# Reshaping a nanobody against an abasic site processing protein

The surface this nanobody covered mixed exposed aromatic rings with a helical patch of leucine and methionine, interspersed with asparagines, glutamates and lysines. It belonged to the abasic site processing protein from Spirochaetota.

Target sequence: MCFSMTLTNFIDYAEKHYNQINLISEALLKPHYYINAFTNPLHPVVIRQENEEILTLLQWGLIPAWTPNKTKAEELKLMTLNARAETLLEKPSFKESFKKRRCLIPADGFFEWREYNGKKYPYYITLKSKRTFSFAGIWDLWTDPETGEEIKTFSLITTEANKIMEQIHNTKKRMPVILNCENEKEWMLLGNKELLRPYDENDMTAYTISKDITKKGIDLDSPEIIRQFDYEELPEFNP

Starting nanobody: QVQLQESGGGLVQAGGSLRLSCAASGNISSDYISGWYRQAPGKEREFVAAIAFFDFTRYADSVKGRFTISRDNAKNTVYLQMNSLKPEDTAVYYCASDDFEYWGQGTQVTVSS

Modelled complex:
Amino acid sequence: MCFSMTLTNFIDYAEKHYNQINLISEALLKPHYYINAFTNPLHPVVIRQENEEILTLLQWGLIPAWTPNKTKAEELKLMTLNARAETLLEKPSFKESFKKRRCLIPADGFFEWREYNGKKYPYYITLKSKRTFSFAGIWDLWTDPETGEEIKTFSLITTEANKIMEQIHNTKKRMPVILNCENEKEWMLLGNKELLRPYDENDMTAYTISKDITKKGIDLDSPEIIRQFDYEELPEFNP
Amino acid sequence: QVQLQESGGGLVQAGGSLRLSCAASGNISSDYISGWYRQAPGKEREFVAAIAFFDFTRYADSVKGRFTISRDNAKNTVYLQMNSLKPEDTAVYYCASDDFEYWGQGTQVTVSS
Repeated sequence: MCFSMTLTNFIDYAEKHYNQINLISEALLKPHYYINAFTNPLHPVVIRQENEEILTLLQWGLIPAWTPNKTKAEELKLMTLNARAETLLEKPSFKESFKKRRCLIPADGFFEWREYNGKKYPYYITLKSKRTFSFAGIWDLWTDPETGEEIKTFSLITTEANKIMEQIHNTKKRMPVILNCENEKEWMLLGNKELLRPYDENDMTAYTISKDITKKGIDLDSPEIIRQFDYEELPEFNP
Repeated sequence: QVQLQESGGGLVQAGGSLRLSCAASGNISSDYISGWYRQAPGKEREFVAAIAFFDFTRYADSVKGRFTISRDNAKNTVYLQMNSLKPEDTAVYYCASDDFEYWGQGTQVTVSS
């Protein structure tokens, strides 16, 4: 499951999507070296509204529009961080958003953990061919019935792991859905479920990073988070 | 398939403590979200606590400071330590794992006044 990612060069992403951008706070455009789903963070997301694609802030952790109150909304946000491509149409939380409210989630890398001899080893994963890319997502708009506050929220779509990711995420063998530039428009407009397939492992790069990322007091807003750190005990991947 | 089995429920007086356990039959790693929900008679199931990767925790407001969620990955077990129990904590307690894909059958907790 993908619960953490980076967006360290938002300007690179914005330049590739310049016809789709509404300006957002410059404070949210600074490099982010560890975006943690469990905090339900605000993140720039490309959505389609009124026949336009716009880049705006959404909260990670989808709150379905039918959610009856804030207490239930807070509970659902933990259950909706990821949406499995295989079951999108079966889940009450996801099916309407899949049909009507698809999105692109900007990133330039993500994290996964490899289990080996009872220990967990963190990897940072990026693409070879491009600095920034889009995850496939779905979104919804929830209105708090007590306050009238409107909250836009998203879920990140996952799929089965490819050959490299099944060796990294070896416990669950899942990966986020990454879209090539050609598929972004088709996803947003048509929602072709065939696009929700594992990305080409030959265009992926992964390396280990320090286990210290999990320690209390670590500055998660530091480029040191994604610095390579080798572990001699780890076996190499099979081709 | 993960199969979940809750244990540790029972009858306790108000102010008392119980520790619930949720044992998993499959190999569950610490990269799953696991949690506890409860359902009192005639009420909807409600959230109690969750534990996620890196041991991030979240609690319902009604149990903050009284309940503690934890897990032991070597034993594939999630725990709920319930202290300072109140009659309104009376419910069937369910554990969930694998990002809420799998649910146990529940264990009864009854708090007498």

All structures and binding effects here came from computation, not experiment. Each round made replacements in the best design so far, called the template. Residues are numbered sequentially along each chain, not by an antibody scheme.

## Round 1: R58L + F100W

The binder's R58, in CDR2, hydrogen-bonded to target N40 and lay against target L78. In CDR3, F100 touched target L78 and M79. With both replacements, the design likely ranked far below the template as a binder.

No reliable pose emerged. Leucine cannot reproduce arginine's hydrogen bonding, and tryptophan may have been too bulky, but their effects could not be separated.

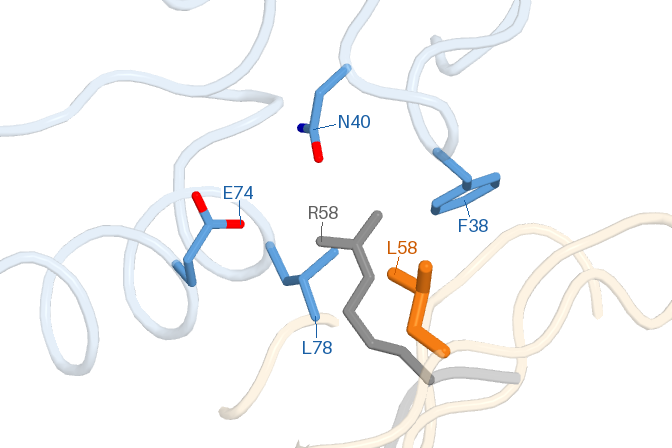
R58L beside target F38, N40 and L78, with the old side chain gray, the new one orange and target residues blue. Here and below, any dashes link polar atoms that lie close in one sampled model; the text follows the consensus of the predictions, so the two can differ.

## Round 2: D31Q + A52I

D31 in CDR1 formed a salt bridge with target K120 while sitting near the like-charged target E112. A52 in CDR2 touched target F38. We'd expect this variant to bind more weakly than the template.

Its placement was uncertain. Removing the charge, crowding the target's ring, or both could have been responsible.

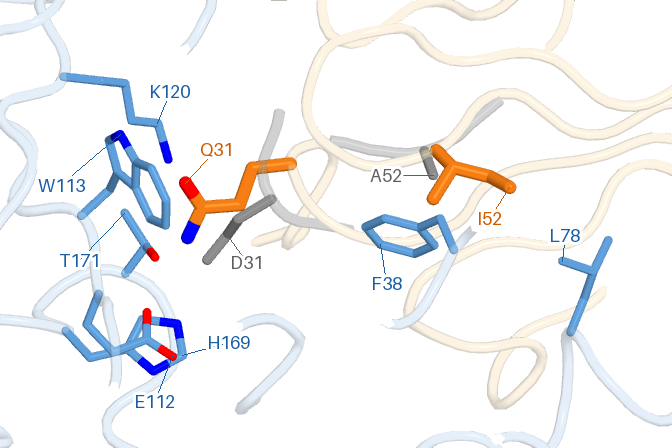
D31Q + A52I laid onto the earlier design's pose, near target F38, E112 and K120.

## Round 3: F54I

The ring of F54 in CDR2 rested against target Y34, W113 and T214. F54I was predicted to strengthen binding, and the variant became the template.

Isoleucine kept target T214 and reached target F38, so a smaller, branched hydrophobe may have fitted better. CDR1 also shifted, gaining contacts with target T171 and F3 while losing its salt bridge to K120 and its packing against K172.

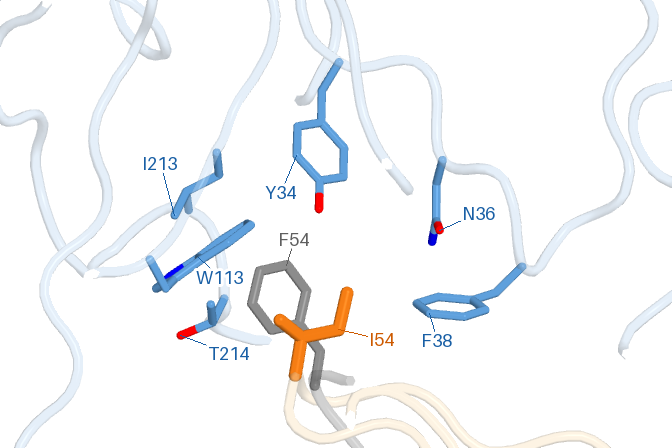
F54I among target Y34, F38, W113 and T214.

## Round 4: Y32I + I33V

In CDR1, Y32 touched target F3 and hydrogen-bonded to target E112, while I33 contacted target F38 and L78. The pair was expected to weaken binding sharply and was dropped.

The model gave no dependable arrangement. Both side chains shrank and the tyrosine hydroxyl disappeared, which plausibly cost both packing and polar contact.

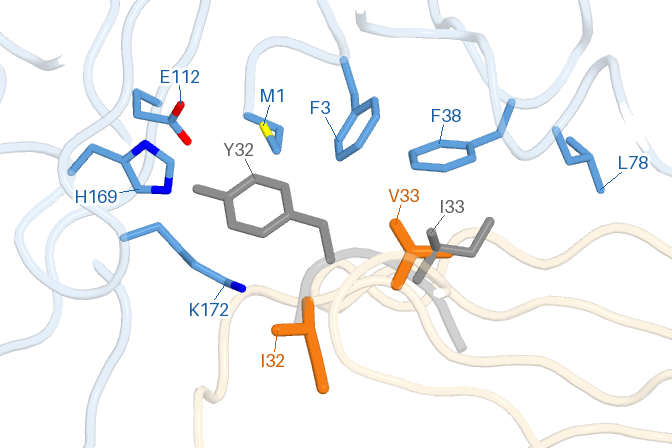
Y32I + I33V with target F3, F38, L78 and E112.

## Round 5: R58G

The binder's R58 now hydrogen-bonded to target N40 and the backbone of target F38, besides touching L78. With R58G, the nanobody likely fell far below the template as a binder.

It could not be placed with confidence. Glycine has no side chain to make those interactions, and its flexibility may also have loosened the binder locally.

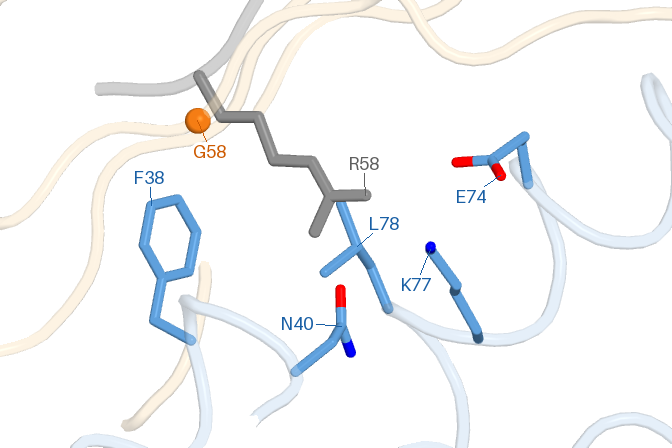
R58G facing target F38, N40 and L78.

## Round 6: I33V

This replacement trimmed one carbon from the binder's I33, which lay against target F38 and L78. For this variant, we'd expect weaker binding than the template's.

Valine touched target F38 and F3 but no longer L78, and binder D55 lost contact with target K216. Isoleucine's extra reach apparently mattered. The larger setback in round 4 suggested that Y32I had added harm of its own.

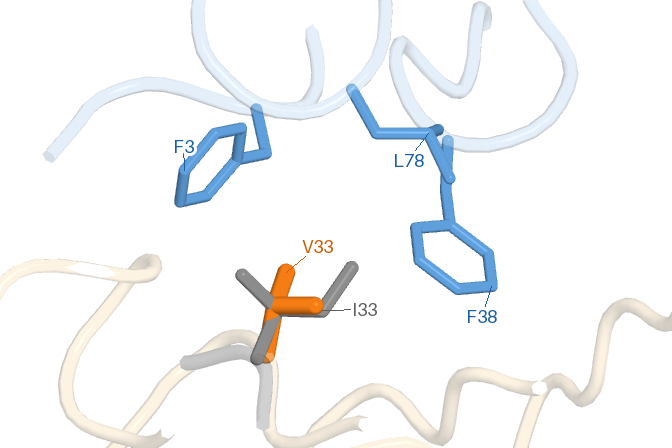
I33V alongside target F3, F38 and L78.

## Round 7: S29E

S29 in CDR1 used its backbone to hydrogen-bond to target K120. In the prediction, S29E left binding about as it was, so the template kept serine.

Glutamate made the same backbone bond, which needs no particular side chain. Its charge produced no salt bridge with the nearby lysine.

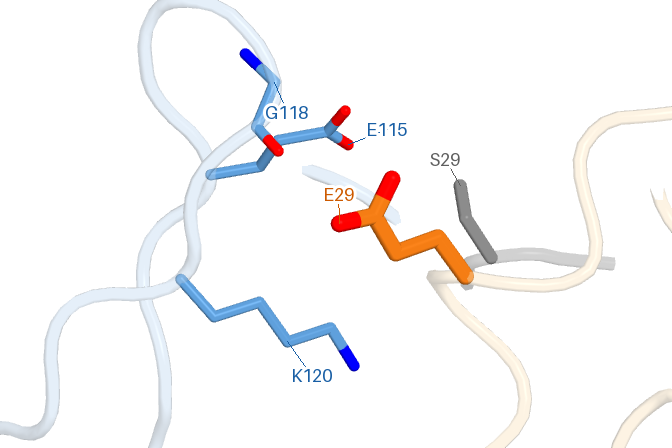
S29E near target E115, G118 and K120.

## Round 8: R58W

Tryptophan took the place of binder R58, the partner of target F38, N40 and L78. R58W was expected to weaken binding greatly.

No convincing complex resulted. Since a large aromatic fared badly just as glycine had, the position probably needed arginine's flexible reach and hydrogen-bonding tip more than bulk.

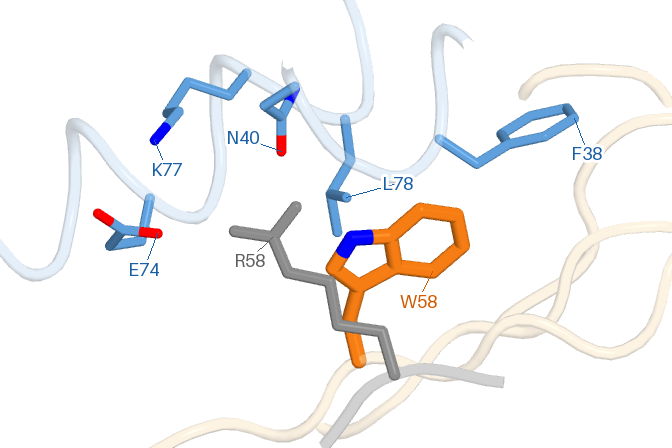
R58W with target F38, N40, K77 and L78.

## Round 9: I51L + A52D

In CDR2, I51 had no consistent contact with the target, while A52 sat against target F38. With I51L + A52D, the design likely ranked above the template as a binder, and both replacements were carried forward.

D52 still touched target F38 and added a hydrogen bond to target N36, whereas L51 only grazed the ring. Binder A50 and R58 also settled against F38, although Y32 lost target E112 and I33 lost target L78. The new bond was a plausible cause, but this round isolated neither replacement.

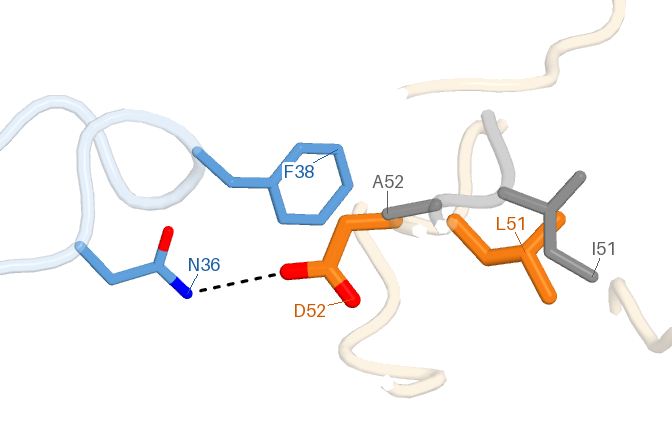
I51L + A52D beside target N36 and F38.

## Round 10: A50R

The methyl group of A50 in CDR2 now met target F38. We'd expect the A50R variant to bind far more weakly than the template.

Its pose was unresolved. A long, charged side chain probably could not be accommodated in this close, nonpolar spot.

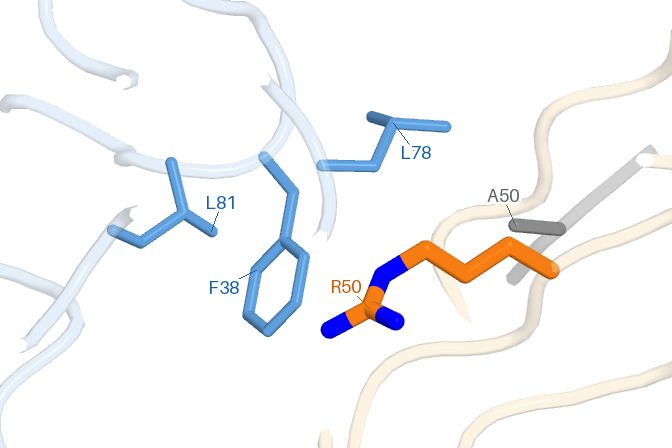
A50R near target F38, L78 and L81.

## Round 11: D52I + F53D

The binder's D52 bonded to target N36 and touched F38, while its neighbor F53 leaned on target W113. Replacing both was computed to weaken binding severely.

There was no trustworthy pose to inspect. Isoleucine could not keep aspartate's hydrogen bond, and a charge beside the target's tryptophan may have been costly, but neither could be blamed alone.

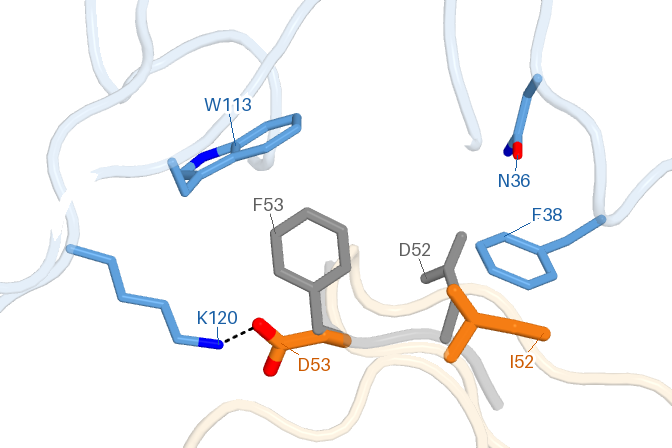
D52I + F53D with target N36, F38 and W113.

## Round 12: N27Y

N27 in CDR1 only brushed target E115. N27Y was expected to leave binding essentially unchanged and was not kept.

Tyrosine hydrogen-bonded to target E115 and lay against both it and target T171. These added contacts did not explain the flat outcome.

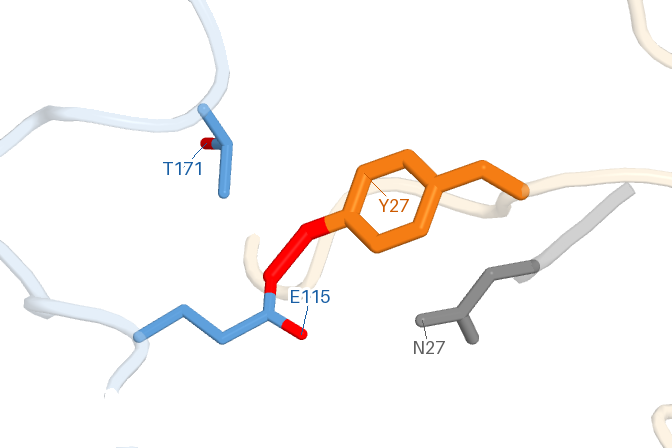
N27Y next to target E115 and T171.

## Round 13: D55G + F56L

In CDR2, D55 had no lasting target contact, while F56 spanned target F38, T39 and L220. With D55G + F56L, the nanobody likely outranked the template as a binder, and it became the new template.

Leucine retained only target F38, glycine made no stable contact, and framework R45 gained packing against target E75. A more flexible, less bulky loop may have seated better, though the credit could not be divided.

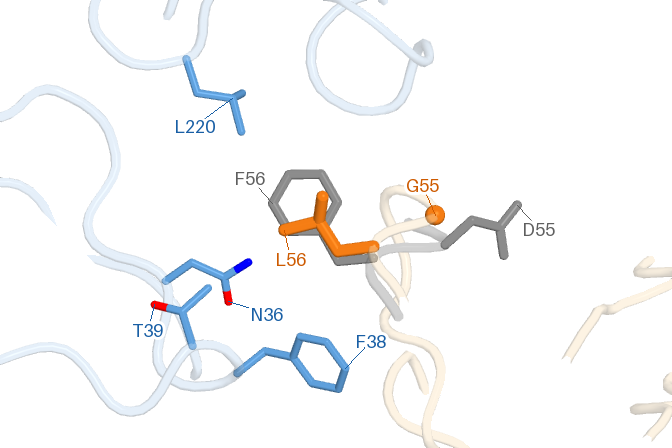
D55G + F56L near target F38, T39 and L220.

## Round 14: F53G

The binder's F53 rested on target W113 and T214. F53G was predicted to strengthen binding and joined the template.

Glycine scarcely reached target T214, but CDR1 gained hydrogen bonds, from S29 to target K120 and from Y32 to target H169 and T171. Removing the ring may have let the neighboring loop settle into place.

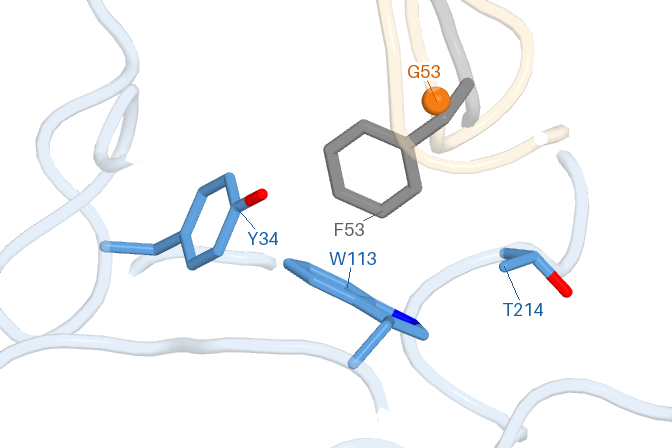
F53G among target Y34, W113 and T214.

## Round 15: T57M + D99V

T57 in CDR2 skimmed target F38, and D99 in CDR3 touched target F3. We'd expect this variant's binding to be weaker than the template's.

Methionine remained marginal, while valine contacted target M1 as well as F3. Elsewhere, binder D31 lost the salt bridge it had regained with target K120, and Y32 lost its bond to target T171. Those losses may have outweighed the added packing, whichever replacement caused them.

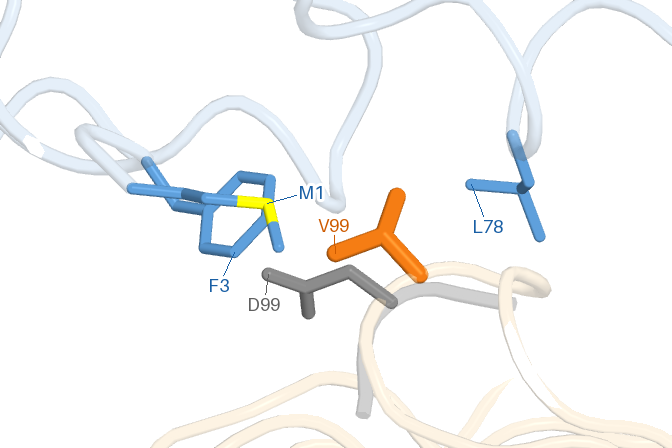
D99V beside target M1, F3 and L78.

## Round 16: D52T

Threonine replaced binder D52, which hydrogen-bonded to target N36 and lay against F38. D52T was expected to weaken binding greatly.

T52 kept the packing but not the bond, and CDR1 lost interactions with target K120, W113 and T171. Binder R58 gained a salt bridge to target E74, while R45 approached the like-charged target K72. Threonine's short, branched side chain probably could not stand in for the carboxylate.

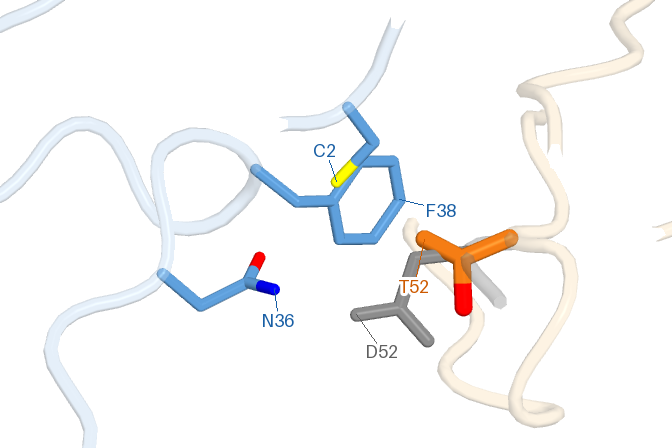
D52T with target C2, N36 and F38.

## Round 17: D52N

Binder D52, still paired with target N36 and F38, was exchanged for its neutral lookalike. With D52N, the design likely ranked below the template as a binder.

Asparagine touched target F38 but made no bond to N36, and binder Y32 lost its bond to target T171. The milder setback than with threonine suggested that aspartate's shape helped, while its charged, hydrogen-bond-accepting oxygens supplied something more.

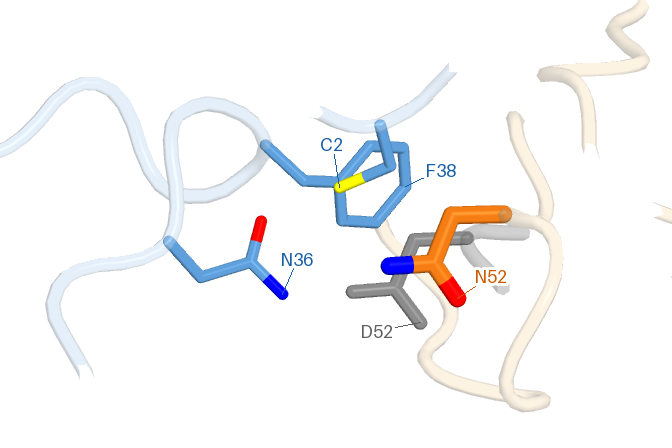
D52N beside target C2, N36 and F38.

## The final design

The best design was the template from round 14, predicted to rank far above the starting nanobody. It carried I51L + A52D + F53G + F54I + D55G + F56L, all in CDR2.

Final sequence: QVQLQESGGGLVQAGGSLRLSCAASGNISSDYISGWYRQAPGKEREFVAALDGIGLTRYADSVKGRFTISRDNAKNTVYLQMNSLKPEDTAVYYCASDDFEYWGQGTQVTVSS

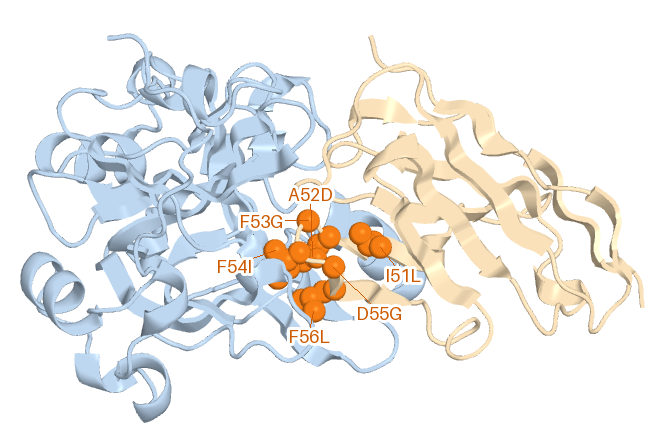
The whole final complex, with the target pale blue, the binder pale orange and side chains that differ from the start as orange spheres.

## What this target wants from a binder

The predictions favored surrounding target F38 with modest nonpolar side chains: the binder's I33, A50 and L56. Beside that cluster, they favored specific polar partners, with aspartate at binder position 52 for target N36 and arginine at 58 for target N40 and the F38 backbone. CDR2 did best with less aromatic bulk, using glycine at 53, isoleucine at 54, and G55 together with L56.

Around this core, the favored design kept binder Y32 bonded to target H169 and T171, and binder S29 and D31 engaged with target K120. Its acidic D98 and E101 paired with target K172, while its aromatic Y37, F47, F100 and W103 covered the target's L78 and M79 patch. Most of these outer positions were never tested individually.

The predictions argued against replacing the binder's D52 or R58, shortening I33, or putting a long, charged residue at 50. Peripheral replacements at 27 and 29 brought no predicted gain, even where contacts were added.